Biochemist: Which surface does this nanobody cover on its target, a DUF2293 domain-containing protein from Mesorhizobium?

The target sequence is: MTAPTGRRRAIAKALTALLPLAPYADMEKIRTDAGSVHMKTLPPTIAVWLATIAHIRHMHTDYEKLLAEGYDRDSARFFVIEQTNIMLTRWRATRLLDADDEEE

The starting nanobody is: QVQLQESGGGLVQAGGSLRLSCAASGFLVSRAATGWYRQAPGKEREFVAWIDGAGFIDYADSVKGRFTISRDNAKNTVYLQMNSLKPEDTAVYYCARHEFDFYELLTYWGQGTQVTVSS

Structure prediction before any mutation:
């Protein structure tokens, strides 16, 4: 299922602004996730950000490996913050996960 | 477990101000996206304002310039300062945390706080 035409355009715009140098295949996956029906209650910018972080965690970090080893999601997400930010930086993302947030 | 508790709602005259609070437990507001939503009688719940862990902020067009979202990391609390209130702002206001993973959006909602703006 896909978002209405106006929302689809807003998601594409937000995604291009967020990830100017991301590979096409990654961009298309994130666009699809952000445009899914269960994301429709979120503003496009929020949907795109959440979909981006989830995509990178699953495809470009040790996140799933850590989960398979028995770490809970919060711990696994914490341990892959640096890996996630390396990928965001490589894609010239306009925002990063805040490393200072890992201290609590 | 994630919990969100709103407070600060009430009755106010048009043109007035209110500050809503969302006290969070089970997660840190400095590490997660927290949003404010509202639901007027007979209408769908709608987005109002959002702040994420890095401090990026977004607002619905209908509230820009009148509402301000902020947070206090030491108190693990997110605020919504509502100025220049209008009768159209009358609604139950909900605090929410969003989490997207494994193609599933999870949203944790507070119980809501009523805001009533009299003309």
């Amino acid at each position: 299922m896909t978002a209405p035409t106006g929302r689809r355009r807003a998601i594409a715009k937000a995604l291009t602004a967020l990830l100017p140098l991301a590979p096409y295949a990654d961009m298309e996956k994130i666009r699809t996730d952000a445009g899914s029906v269960h994301m429709k209650t979120l503003p496009p910018t929020i949907a795109v950000w959440l979909a981006t972080i989830a995509h990178i965690r699953h495809m470009h970090t040790d996140y799933e490996k850590l989960l398979a080893e028995g770490y809970d999601r919060d711990s696994a997400r914490f341990f892959v913050i640096e890996q996630t930010n390396i990928m965001l930086t490589r894609w010239r993302a306009t925002r990063l996960l805040d490393a200072d947030d890992e201290e609590e | 477990q994630v919990q969100l508790q709103e407070s600060g709602g009430g009755l106010v005259q048009a043109g007035g101000s209110l500050r809503l609070s969302c006290a969070a437990s089970g997660f840190l507001v400095s590490r997660a996206a927290t949003g404010w939503y509202r639901q007027a009688p007979g209408k769908e719940r709608e987005f109002v304002a959002w702040i994420d862990g890095a401090g990026f902020i977004d607002y619905a067009d209908s509230v820009k310039g009148r509402f301000t979202i902020s947070r206090d990391n030491a108190k693990n609390t997110v605020y919504l300062q509502m100025n220049s209130l209008k009768p159209e702002d009358t609604a139950v206001y909900y605090c929410a945390r969003h989490e997207f993973d494994f193609y599933e959006l999870l949203t944790y909602w507070g119980q809501g706080t009523q805001v009533t703006v009299s003309s």

Structural biologist: It covers several helices and adjoining loops, where hydrophobic side chains lie among charged ones. Numbering runs sequentially along each chain, with no antibody scheme. All structures and binding outcomes here are computational estimates, and none has been measured. Each design is compared with the template, the best design so far, from which it is made.

Biochemist: What does E104L do in the binder's CDR3?

Structural biologist: It ranks about the same, so the template stays. Either side chain only grazes target H38. Binder R97 gains a salt bridge to target D74, without evident benefit.

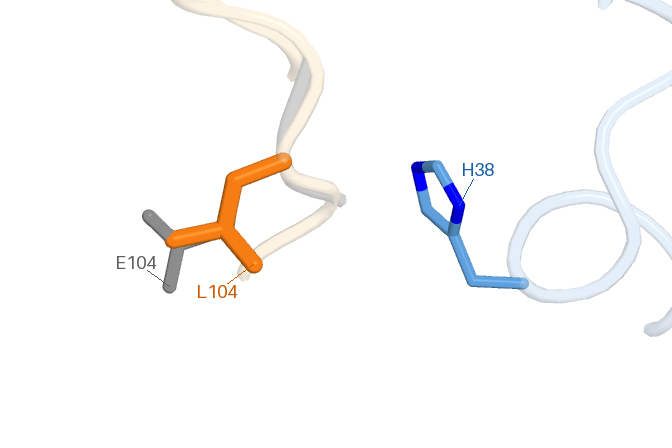
E104L beside target H38, with the old side chain gray, the new one orange and target residues blue. Throughout, dashed lines are the polar contacts of just the one model drawn; a bond that most other predictions lack is treated as absent in the text.

Biochemist: And D101I, in the same loop?

Structural biologist: Predicted affinity decreases. The binder's aspartate hydrogen-bonds to target H58 and Y63 and forms a salt bridge with R77. Isoleucine can do neither, which probably explains the loss, though its own placement is uncertain.

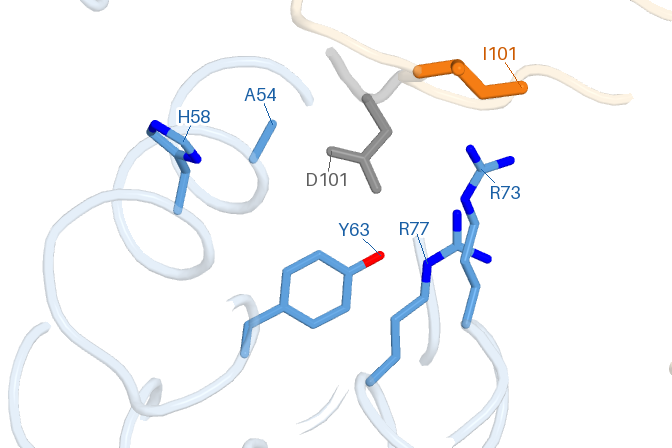
D101I with target H58, Y63 and R77.

Biochemist: What about reversing a charge with E104K?

Structural biologist: The ranking hardly moves. Lysine also just brushes target H38, while binder W50 picks up target L50. Position 104 seems indifferent to charge, and the template keeps glutamate.

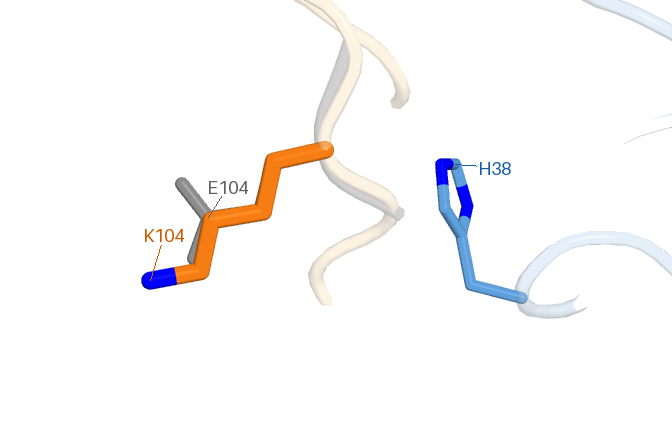
E104K beside target H38.

Biochemist: How do R97H and L105V fare together?

Structural biologist: That design ranks far worse. In the template, binder R97 sits near the like charge of target R77, and binder L105 rests against target H38, M39 and L42. Neither replacement can be placed reliably, and I cannot divide the blame between them.

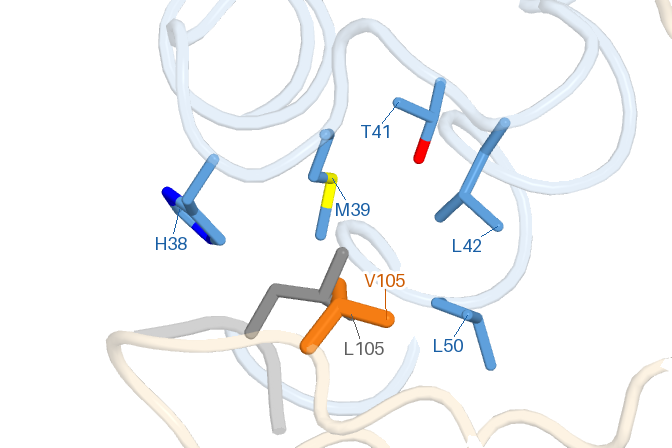
L105V with target H38, M39 and L42.

Biochemist: What happens when Y103G removes a ring from CDR3?

Structural biologist: Predicted affinity increases, and this becomes the template. Tyrosine lies against target K29 and D33, with a backbone hydrogen bond to H38, whereas glycine scarcely reaches H38. The contacts don't explain the gain; perhaps glycine lets the loop settle more comfortably.

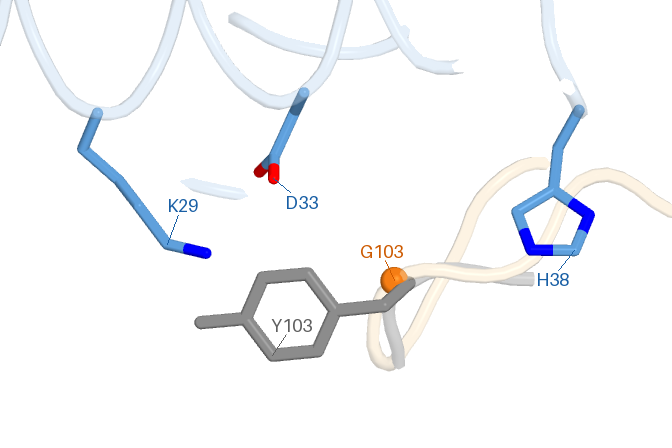
Y103G with target K29, D33 and H38.

Biochemist: And L105I on that template?

Structural biologist: It is inferior by the score. Both isomers contact target H38, M39 and L42, but binder R97 and E99 lose some contact with target R77. Branching close to the backbone may disturb the loop, which would also fit the earlier design with valine.

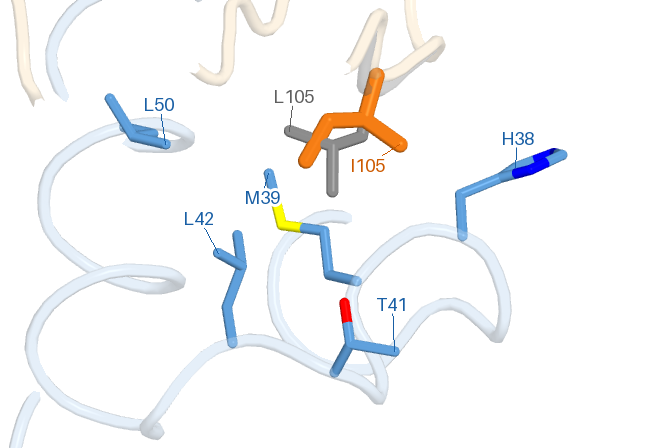
L105I with target H38, M39 and L42.

Biochemist: What comes of combining H98M, D101Q and F102E in CDR3?

Structural biologist: The design ranks worse, and the pose shifts. Methionine keeps histidine's contact with target L42. Glutamine retains the hydrogen bond to target Y63 but loses those links to H58 and R77 that aspartate makes. Glutamate trades phenylalanine's packing against target H58, L67 and R73 for a salt bridge to R73. Either loss could matter, but neither is isolated.

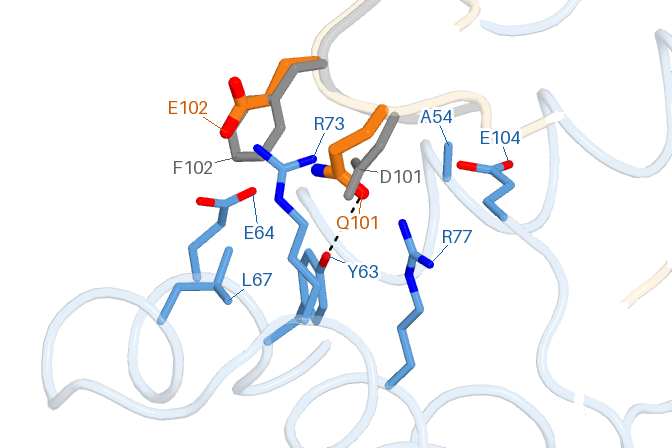
D101Q and F102E with target Y63, L67, R73 and R77.

Biochemist: How about the neighbouring swap F100V?

Structural biologist: Predicted affinity decreases. The ring spans target D33, M39, L50, A51 and A54, a mostly hydrophobic helical patch. Valine no longer reaches D33 or A51, so it probably fills the space too poorly.

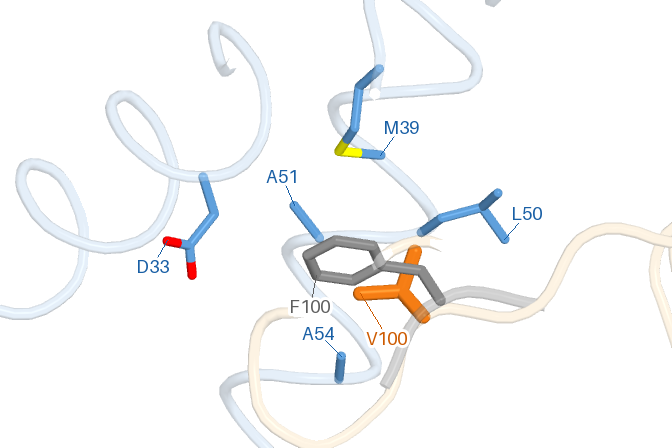
F100V with target D33, M39, L50, A51 and A54.

Biochemist: What about A54S in CDR2, with H98L?

Structural biologist: The pair is superior by the score, and both swaps enter the template. Alanine touches target loop residues L97 and D98; serine stays against D98 and hydrogen-bonds to its backbone. Leucine makes less contact with target L42 than histidine does. Either swap could be responsible.

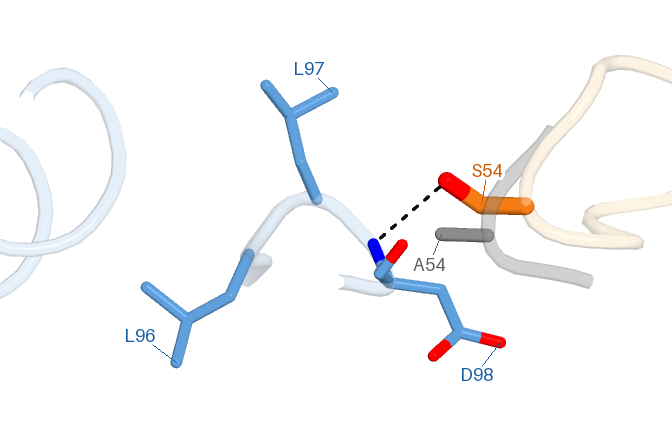
A54S with target L96, L97 and D98.

Biochemist: And S30T, in CDR1?

Structural biologist: Predicted affinity is essentially unchanged, so serine stays. Neither residue touches the target consistently. Binder S54 loses its hydrogen bond to target D98, suggesting that this bond is not decisive.

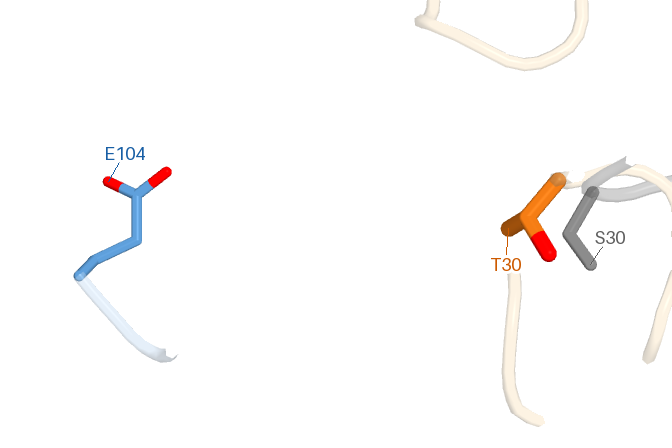
S30T with target E104.

Biochemist: Where does a design with S54R, D58T and E99Q land?

Structural biologist: It ranks worse. Arginine replaces serine's hydrogen bond with a salt bridge to target D98, and threonine sits against target P43 and I46, where aspartate only skims T45 and I46. Glutamine, however, gives up salt bridges to target R73 and R77 for a hydrogen bond to the backbone of target E103. That lost charge pairing may outweigh the gains, though other contacts change too.

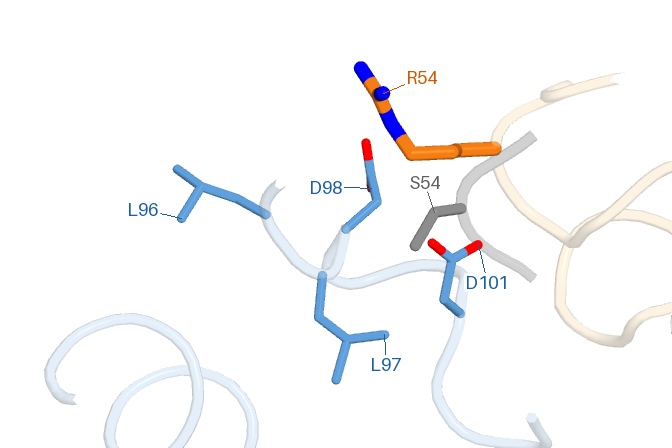
S54R with target L97, D98 and D101.

Biochemist: And S30R, S54N and F102L together?

Structural biologist: That combination is inferior by the score. Arginine newly reaches target D100 and E102, and asparagine hydrogen-bonds to the target backbone at L96 as well as D98. Leucine keeps target H58 but loses L67 and R73. Both designs replacing binder F102 fall back, hinting that the ring matters, though each carries other swaps.

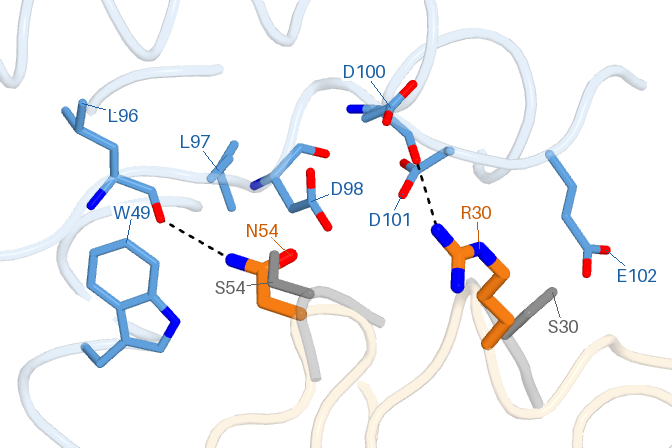
S54N and S30R with target L96, D98, D100 and E102.

Biochemist: What does L98M do alone?

Structural biologist: It ranks level with the template, which keeps leucine. Methionine meets target L42 more fully, but that extra contact apparently adds little.

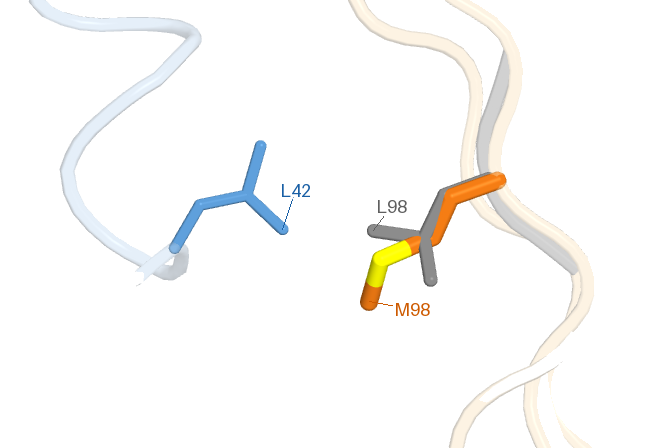
L98M beside target L42.

Biochemist: How does F100S compare?

Structural biologist: Predicted affinity decreases sharply. Of the patch under the ring, serine reaches only target L50. Binder E99 also loses its salt bridge to target R73, and binder L105 leaves target M39. A small polar residue seems to suit this greasy surface even less than valine.

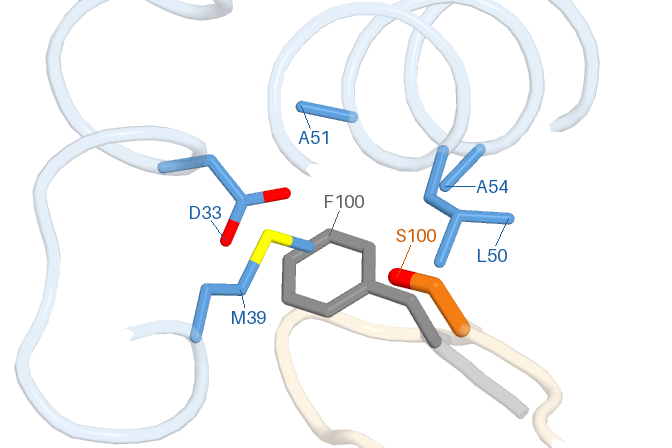
F100S with target M39, L50, A51 and A54.

Biochemist: What about D58L in CDR2, plus L106Y and T107S in CDR3?

Structural biologist: This design ranks better and becomes the template. Leucine lies against target P43 and I46, nonpolar partners that plausibly suit it better than aspartate. Tyrosine leans on target R73, which the old leucine hardly reaches, while binder position 107 makes no lasting contact either way. The credit belongs to the set.

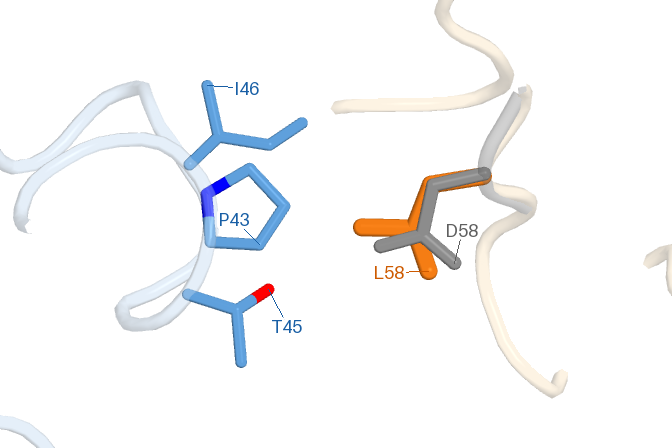
D58L with target P43, T45 and I46.

Biochemist: And W50L with G53R, both in CDR2?

Structural biologist: The result is far inferior by the score. Tryptophan covers target L42, I46 and L50, but leucine retains only I46. Arginine, like the glycine it replaces, makes only glancing contacts. Lost hydrophobic coverage is a likely cause, although removing glycine could also strain the loop.

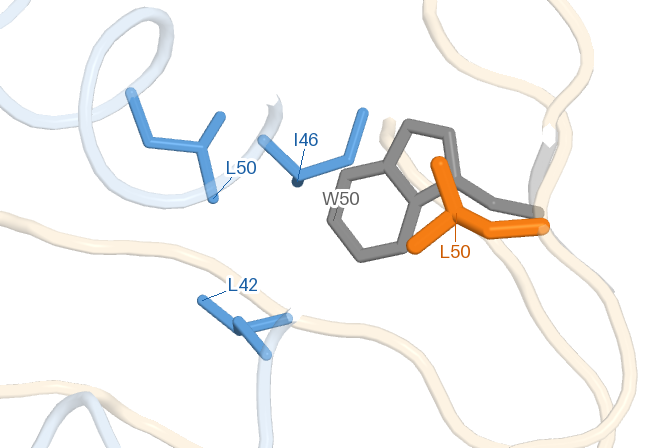
W50L with target L42, I46 and L50.

Biochemist: What does A33G do in CDR1?

Structural biologist: Predicted affinity increases, and the swap is kept. Neither residue has a steady contact with the target. Binder F56 takes over from F47 against target I46, but that also happens in the previous design, so the contacts leave this gain unexplained.

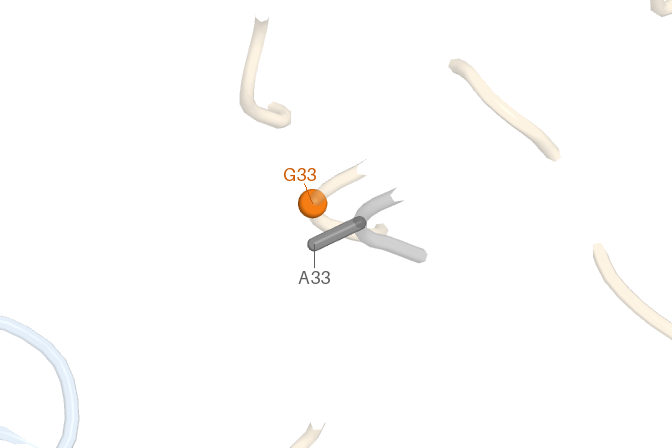
A33G, with no target residue close enough to be drawn.

Biochemist: Which design is best overall?

Structural biologist: The one carrying A33G, A54S, D58L, H98L, Y103G, L106Y and T107S. It ranks far better than the start, and its interface is predicted with confidence.

Its sequence is: QVQLQESGGGLVQAGGSLRLSCAASGFLVSRAGTGWYRQAPGKEREFVAWIDGSGFILYADSVKGRFTISRDNAKNTVYLQMNSLKPEDTAVYYCARLEFDFGELYSYWGQGTQVTVSS

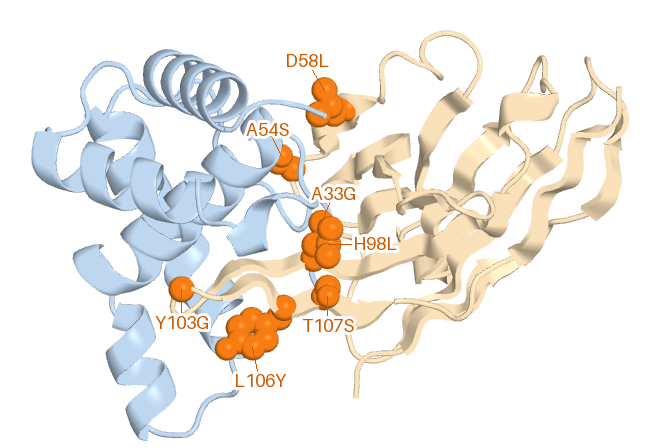
The whole final complex, with the target pale blue, the binder pale orange and side chains that differ from the start as orange spheres.

Biochemist: So what does this target want from a binder?

Structural biologist: The predictions most clearly favor three CDR3 residues: a large hydrophobic ring at 100 against target M39, L50, A51 and A54; aspartate at 101 for target H58, Y63 and R77; and leucine at 105 against target H38, M39 and L42.

Less certainly, since the evidence comes from combined swaps, they favor binder W50 and L58 over the nonpolar surface around target I46, an acid at binder 99 near target R77, and aromatic rings at binder 102 and 106 against target R73. Glycine is preferred to the starting residues at binder 33 and 103, for unclear reasons, while 104 tolerates acidic, basic or nonpolar side chains.

They argue against shrinking binder 100, making 101 hydrophobic or putting a beta-branched residue at 105. Nor do they favor trading central contacts for extra polar ones along the target's loops.